# Editing a minibinder against a CarD-like protein

The target is a CarD-like/TRCF RNAP-interacting domain-containing protein from Bacillota; the sequence used may represent just one domain.

Target sequence: MFRKGEYVIYGNNGICCIEEIGVPRDTPLGDSGKEYYTLAPVFSSGKIYAPLDTKVFMRPILTKAEAEELILQIPEIRAEEVIGQDVRALGEKYKGCLDTHRCEDLVRLIKTVYRKEKRLEENGKKLAKTEREYSKLAKELLHREFSMALEVPYDEVENYITEKVAALQK

Starting design, a 68-residue minibinder: MKKKKYRLFYSFKNKKGYEGNVDFESDDLDELLEQLFEFLKKNYGDDSEFEILELIAEIREYFKRKEQ

The two are predicted to dock like this:
Amino acid sequence: MFRKGEYVIYGNNGICCIEEIGVPRDTPLGDSGKEYYTLAPVFSSGKIYAPLDTKVFMRPILTKAEAEELILQIPEIRAEEVIGQDVRALGEKYKGCLDTHRCEDLVRLIKTVYRKEKRLEENGKKLAKTEREYSKLAKELLHREFSMALEVPYDEVENYITEKVAALQK
Amino acid sequence: MKKKKYRLFYSFKNKKGYEGNVDFESDDLDELLEQLFEFLKKNYGDDSEFEILELIAEIREYFKRKEQ
């Protein structure tokens, strides 16, 4: 059960603020008397009304402590194996990482694409456009959540992570 | 709170029984439709079917010609 004012991940809609809990009277949903979470996406517009017993994935955003702990674990997160797989099959694996809605899996996707990109560069090749788009989306999702959890400006999140990880390897 | 010119309330259930309800407002109809399509793509794109439970579009402003 979430509370008014909490920030949550709601399915594929990213970070939402719970603005109200109750019957949404200013909508057709109000006629039934059923209660909903009224969600406001932080990085987009509109309202989403989620049933209190929604089957859509929903979790609180990471706390600061949880985000810091995940950063310490980043070196241990293993990239997916990509050898011998075509771009469509890899796209499905990348989408699978997004569909868990876990930051660990976003990191895994990012590291997977990075490793593949480095191998392709060694052979004079480039990533497919779709793979760059998956990595870009995963980075955006990760950095938005980390920015809010760590209270670090969005544009500084990547450097923050990089510096923390580099310090671990000394 | 200033009301927008256009409002679209959209309710759907995908074939897995997940319920979705969204309320979009904008002064620009094209922007409103884009918001709807982006939402559908994010939340329904991998399912082959969904059932529309209710679609309500509201126009809070309309054009009226003055008679002389």

The site centred on the target strand containing Lys47, Ile48 and Tyr49, together with neighbouring loops and the helical residues Pro28 and Leu29. The binder's second strand paired with this strand through backbone hydrogen bonds, while its first strand and first helix added contacts. All structures and binding outcomes here were computed rather than measured, and may be mistaken.

## Trial 1: Phe9→Ile

Phe9, in the binder's first strand, rested against target Thr27, Pro28, Leu29 and Tyr49. With isoleucine there, binding was expected to fall. The variant could not be placed reliably on the target. A smaller, branched side chain may cover this patch less well than a flat ring.

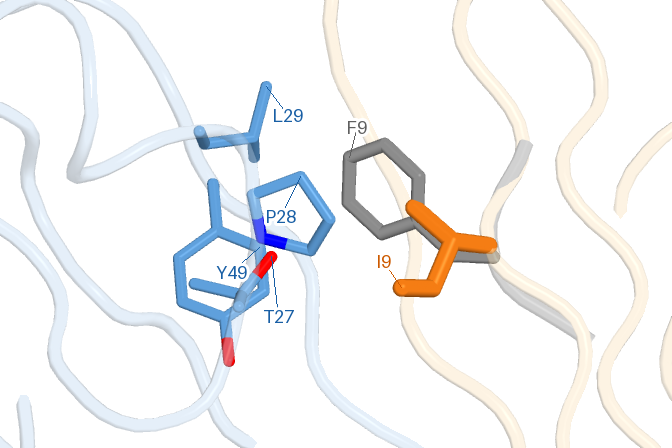
Phe9→Ile near target Thr27, Pro28, Leu29 and Tyr49, with the old side chain gray, the new one orange and target residues blue. Dashes in these pictures mark polar contacts in a single prediction; the discussion ignores those that don't recur across predictions.

## Trial 2: Asp23→Tyr

Asp23, in the binder's second strand, paired backbones with target Lys47 and touched and hydrogen-bonded to Tyr49. The tyrosine variant was a worse predicted binder than the best design so far. Its placement was uncertain, but a bulky ring may be a poor substitute for a hydrogen-bond-accepting carboxylate.

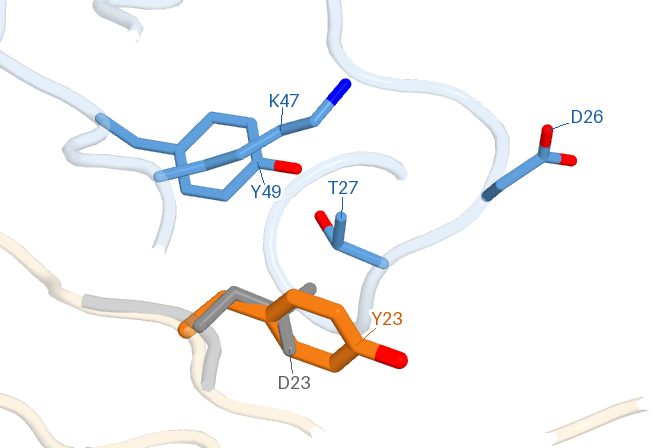
Asp23→Tyr with target Asp26, Thr27, Lys47 and Tyr49.

## Trial 3: Tyr18→Phe

Tyr18, also in the second strand, lay against target Lys55 and Val56. The phenylalanine variant was predicted to bind about equally well and was not retained. Phe18 kept only the Val56 contact, suggesting that the hydroxyl contributed little.

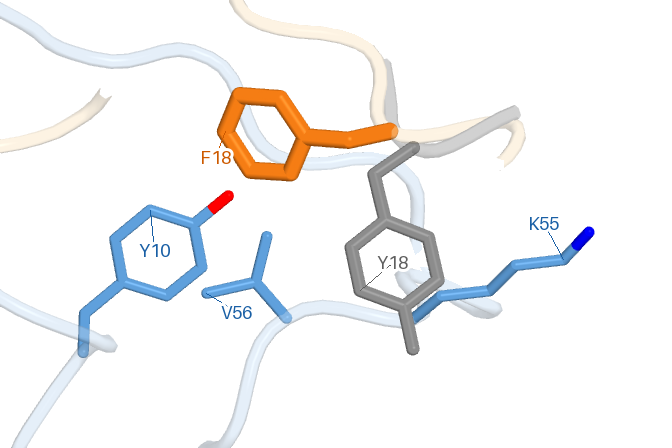
Tyr18→Phe with target Tyr10, Lys55 and Val56.

## Trial 4: Asn21→Phe

Binder Asn21, midway along the second strand, touched target Leu29 and Tyr49. It paired backbones with Tyr49 and made a further hydrogen bond to that residue's backbone. Phenylalanine brought a predicted loss of affinity. No dependable binding arrangement emerged; plausibly, the ring could not replace the small amide's hydrogen bonding.

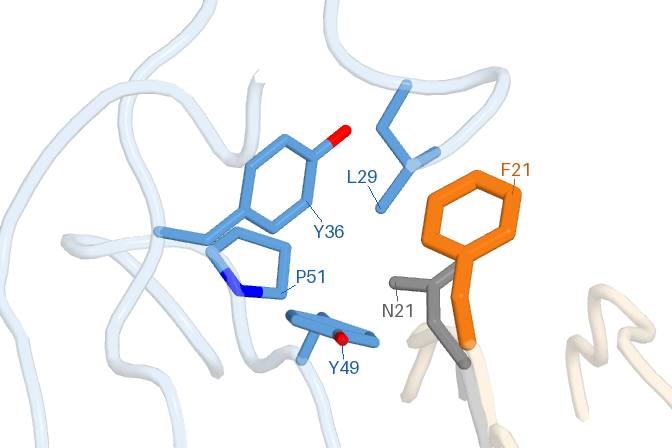
Asn21→Phe with target Leu29, Tyr36, Tyr49 and Pro51.

## Trial 5: Asp46→Glu

Asp46, in a binder loop, formed a salt bridge with target Lys95 but also lay near the like-charged Asp99. With glutamate, binding was expected to hold roughly steady, and the edit was set aside. Glu46 made no lasting contact, so the lost attraction and repulsion may have cancelled.

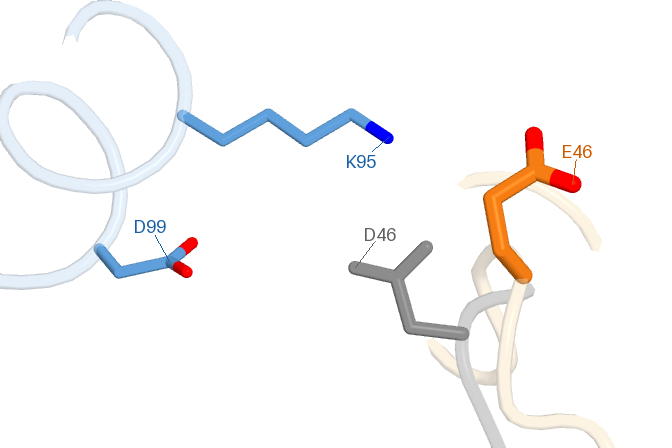
Asp46→Glu with target Lys95 and Asp99.

## Trial 6: Asn21→Tyr

This edit put a hydroxyl-bearing ring in place of the binder asparagine beside target Leu29 and Tyr49. The variant was computed to bind worse than the best design so far. Its position on the target was again unresolved. Adding a polar tip apparently did not make a ring suitable here.

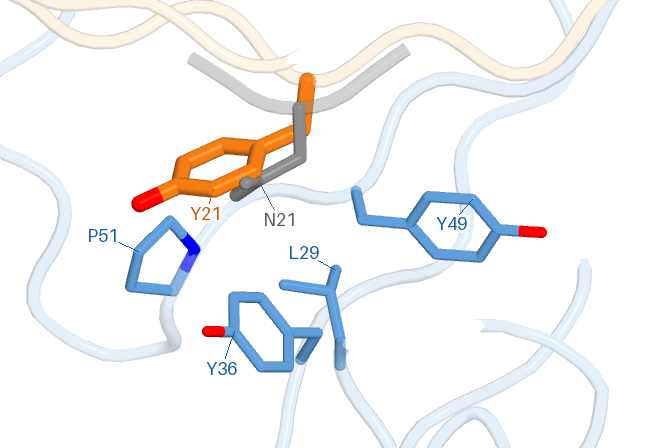
Asn21→Tyr with target Leu29, Tyr36, Tyr49 and Pro51.

## Trial 7: Tyr18→Glu

An acidic side chain replaced the binder ring lying against target Lys55 and Val56. The variant was predicted to be the stronger binder and became the best design so far. Glu18 kept both contacts, although binder Phe39 lost target Ile48 and binder Ile56 lost target Pro28. Negative charge near Lys55 may have helped, but no salt bridge appeared.

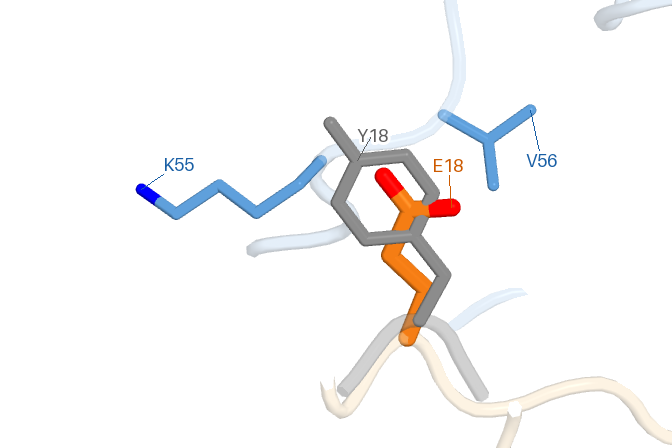
Tyr18→Glu with target Lys55 and Val56.

## Trial 8: Asp47→Glu

Asp47, in a binder loop, only grazed target Lys95. Lengthening it to glutamate left predicted affinity essentially unchanged, and the edit was not kept. Glu47 found no stable partner, while binder Ile56 regained target Pro28. Neither contact seemed important.

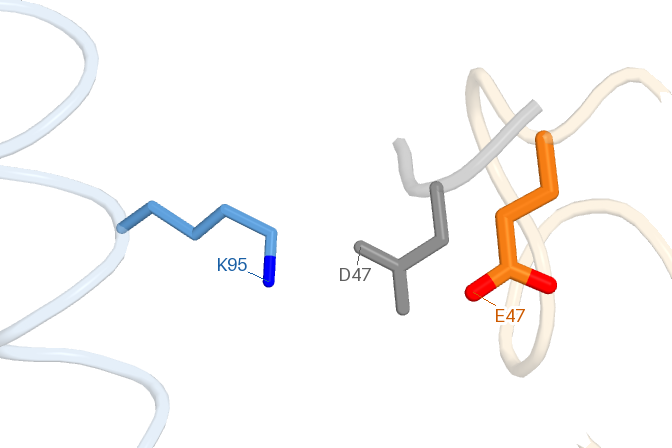
Asp47→Glu with target Lys95.

## Trial 9: Asn21→Tyr

Tyrosine again replaced the binder asparagine bonded to target Tyr49, now with Glu18 present. Binding was expected to fall. Tyr21 preserved the backbone pairing and touched Leu29, Tyr36 and Tyr49, but lacked the extra hydrogen bond. Binder Glu19 also lost target Lys34 and Tyr36, suggesting that the ring crowded it out.

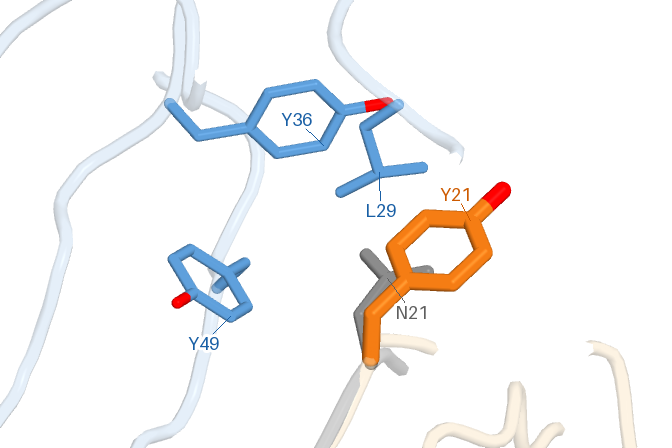
Asn21→Tyr with target Leu29, Tyr36 and Tyr49.

## Trial 10: Lys42→Arg

Lys42, in the binder's first helix, made a backbone hydrogen bond with target Asn12. The arginine variant was a far better predicted binder and was carried forward with Glu18. Arg42 kept that bond and also nestled against Asn12. Binder Phe39 regained target Ile48, although binder Asp23 lost its hydrogen bond to Tyr49. Arginine's broad guanidinium group may fit this polar loop more closely.

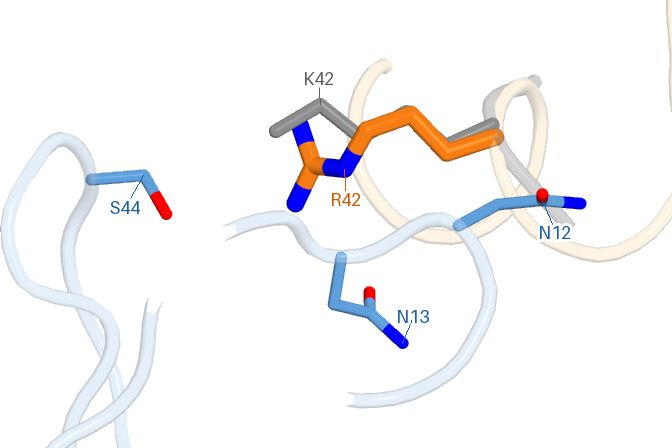
Lys42→Arg with target Asn12, Asn13 and Ser44.

## Trial 11: Asp23→Glu

Binder Asp23 now paired backbones with target Lys47 and merely touched Tyr49. The glutamate variant was predicted to bind more strongly and became the best design so far. Glu23 maintained the pairing and restored the hydrogen bond to Tyr49, probably because its extra methylene brought the carboxylate within reach.

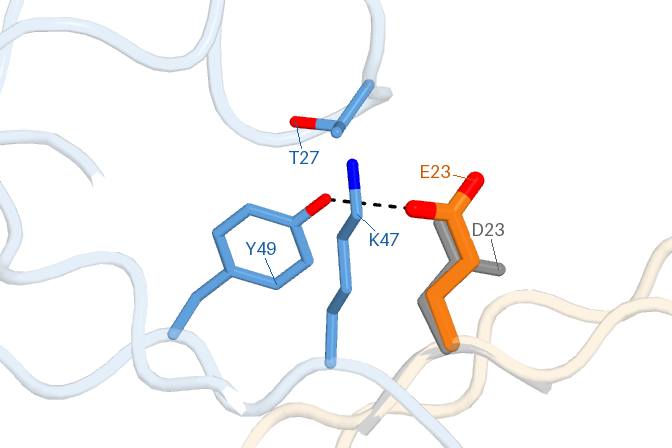
Asp23→Glu with target Thr27, Lys47 and Tyr49.

## Trial 12: Lys2→Ser

Lys2, near the binder's amino terminus, had no persistent target contact. Serine produced no appreciable change in predicted affinity and was not adopted. Ser2 likewise touched nothing consistently, as expected for a position outside the interface.

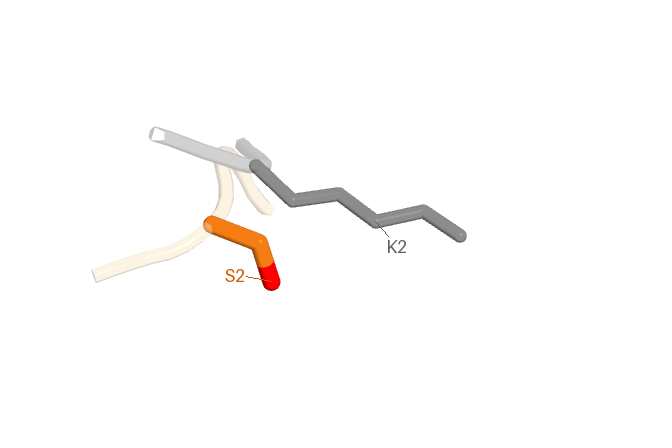
Lys2→Ser, with no target residue close enough to draw.

## Trial 13: Asn21→Tyr

The binder asparagine beside target Leu29 and Tyr49 was exchanged for tyrosine with Glu18, Glu23 and Arg42 in place. Binding was expected to fall sharply. Tyr21 again reached Tyr36 and lacked the extra hydrogen bond, while binder Glu19 lost target Lys34 and Tyr36. A new hydrogen bond from binder Arg42 to target Ser44 evidently did not compensate.

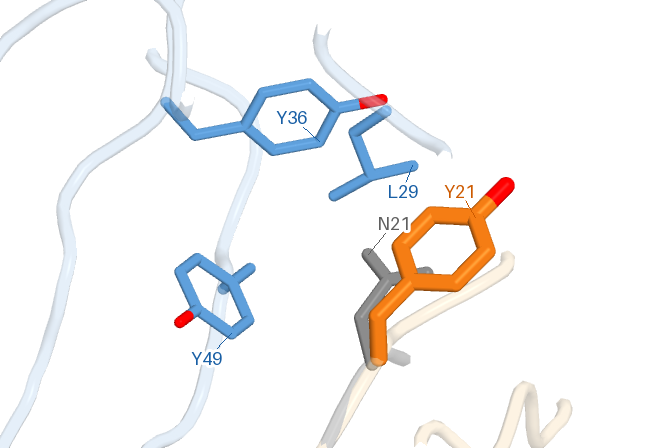
Asn21→Tyr with target Leu29, Tyr36 and Tyr49.

## Trial 14: Glu23→Leu

Binder Glu23 paired backbones with target Lys47 and hydrogen-bonded to Tyr49. The leucine variant was a much worse predicted binder than the best design so far. Backbone pairing survived, but the Tyr49 bond vanished, and binder Phe9, Glu19 and Phe39 each lost a contact. Together with the tyrosine result, this suggested a preference for a carboxylate over hydrophobic bulk.

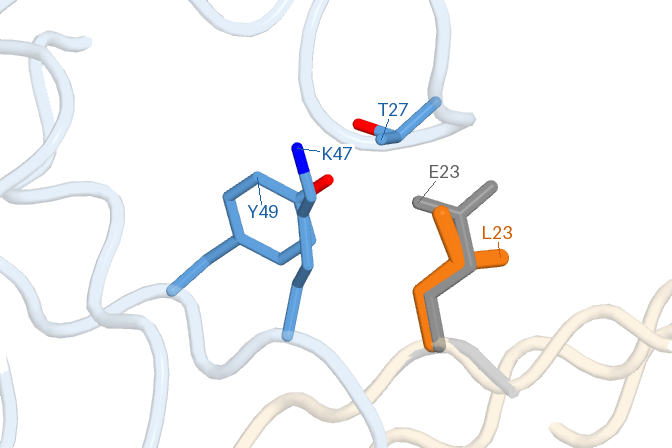
Glu23→Leu with target Thr27, Lys47 and Tyr49.

## Trial 15: Phe24→Arg

Phe24, in the binder's second strand, lay against target Ser45 and Gly46. The arginine variant was predicted to be far the weaker binder. Arg24 hydrogen-bonded to the Ser45 backbone, but the ring's packing disappeared, as did binder Gln35's contacts with Ser45. This loop of small residues seemed better served by a flat, nonpolar face.

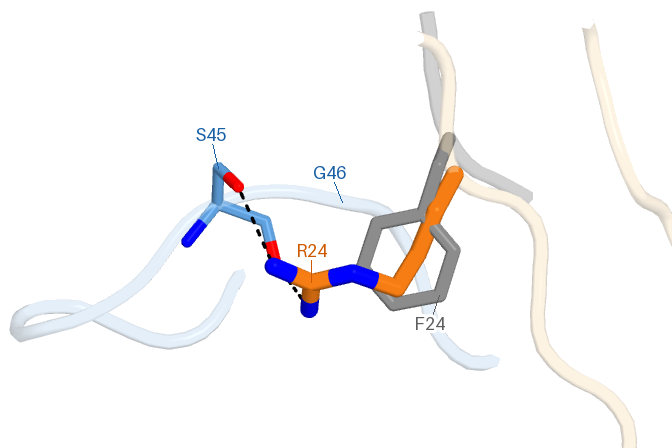
Phe24→Arg with target Ser45 and Gly46.

## Trial 16: Glu18→Ser

Binder Glu18 rested against target Lys55 and Val56. Serine caused a large predicted loss of affinity. Ser18 only brushed Lys55. Since tyrosine, phenylalanine and glutamate had all reached Val56, serine was probably too short, besides lacking the charge.

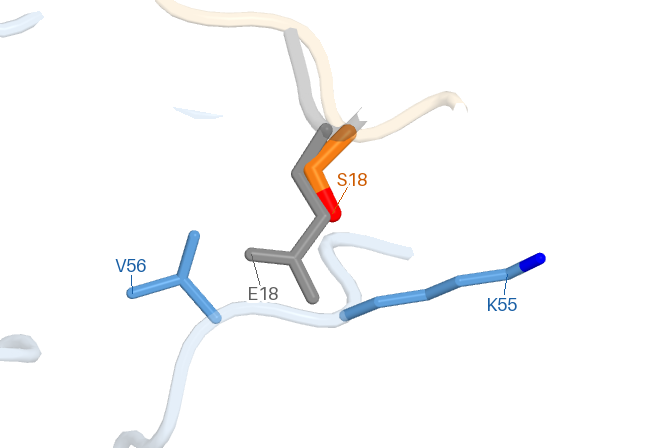
Glu18→Ser with target Lys55 and Val56.

## Trial 17: Glu19→Ser

Glu19, in the binder's second strand, formed a salt bridge with target Lys34, hydrogen-bonded to Tyr36, and touched Tyr36 and Pro51. With serine, binding was expected to drop steeply. Ser19 held none of these contacts, and binder Glu18 lost target Lys55. Both length and charge probably mattered.

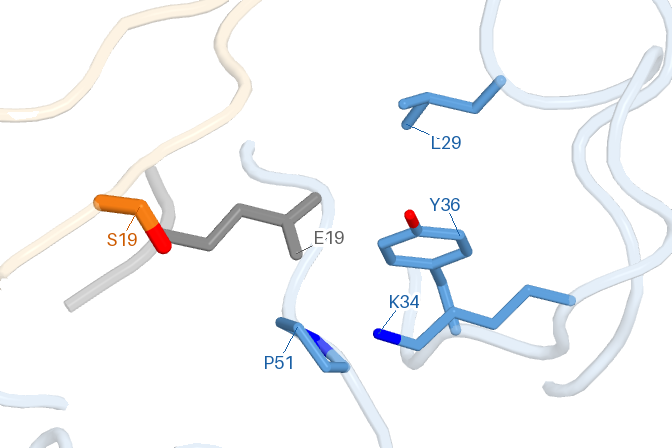
Glu19→Ser with target Leu29, Lys34, Tyr36 and Pro51.

## Trial 18: Val22→Met

Val22, in the same binder strand, made only glancing contact with target Lys47 and Ile48. The methionine variant was computed to bind far worse than the best design so far. Met22 settled against Ile48, while binder Phe39 lost that contact. Methionine may have displaced the ring, although the contacts do not clearly explain so large a penalty.

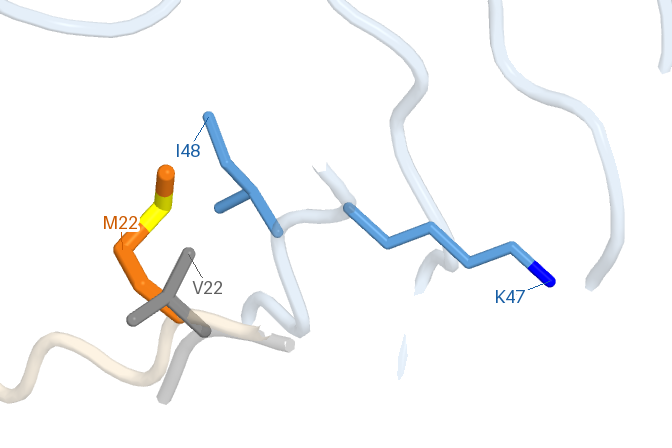
Val22→Met with target Lys47 and Ile48.

## Trial 19: Phe39→Gln

Phe39, in the binder's first helix, leaned on target Asn13 and Ile48. The glutamine variant was predicted to be much the weaker binder. Gln39 hydrogen-bonded to Asn13 but left Ile48, and binder Glu19 and Gln35 each lost a packing contact. One polar bond apparently could not replace the ring's nonpolar surface.

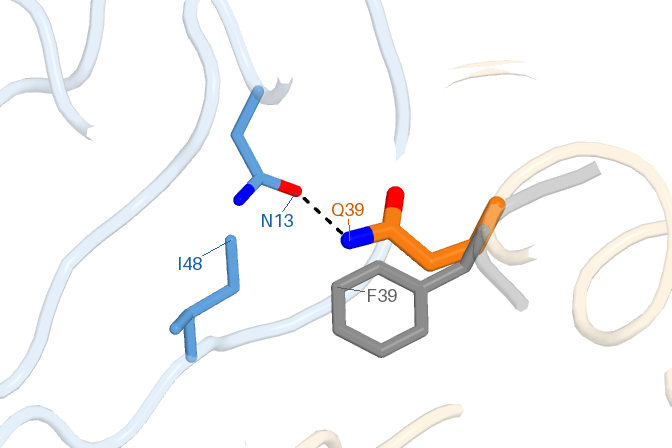
Phe39→Gln with target Asn13 and Ile48.

## The resulting design

The best design overall carried Tyr18→Glu/Asp23→Glu/Lys42→Arg. It was predicted to bind far better than the starting design, with a confidently modelled interface.

Final sequence: MKKKKYRLFYSFKNKKGEEGNVEFESDDLDELLEQLFEFLKRNYGDDSEFEILELIAEIREYFKRKEQ

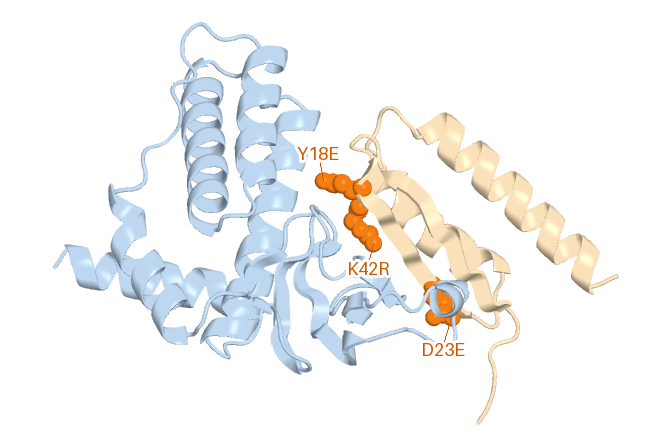
The whole final complex, with the target pale blue, the binder pale orange and side chains differing from the start as orange spheres.

## What this target wants from a binder

The predictions favored a binder strand paired with target Lys47 and Tyr49 through positions 23 and 21. Along it, they favored a small amide at 21 and glutamates at 18, 19 and 23, reaching target Lys55 and Val56, Lys34 and Tyr36, and Tyr49, respectively.

Around this strand, they favored aromatic rings at binder position 9 against target Pro28 and Leu29, at 24 against Ser45 and Gly46, and at 39 against Asn13 and Ile48. Arginine at 42 suited target Asn12 and, in the final model, also hydrogen-bonded to Asn13. Binder Arg7, Gln35 and Asn43 bonded to target Asp26, Ser45 and Asn13, respectively, but were never varied.

The predictions disfavored rings at binder position 21, leucine or tyrosine at 23, serine at 18 or 19, methionine at 22, isoleucine at 9, and polar replacements at 24 or 39. The edits at 2, 46 and 47 mattered little. A new contact was generally a poor trade when it cost a neighbouring residue its own.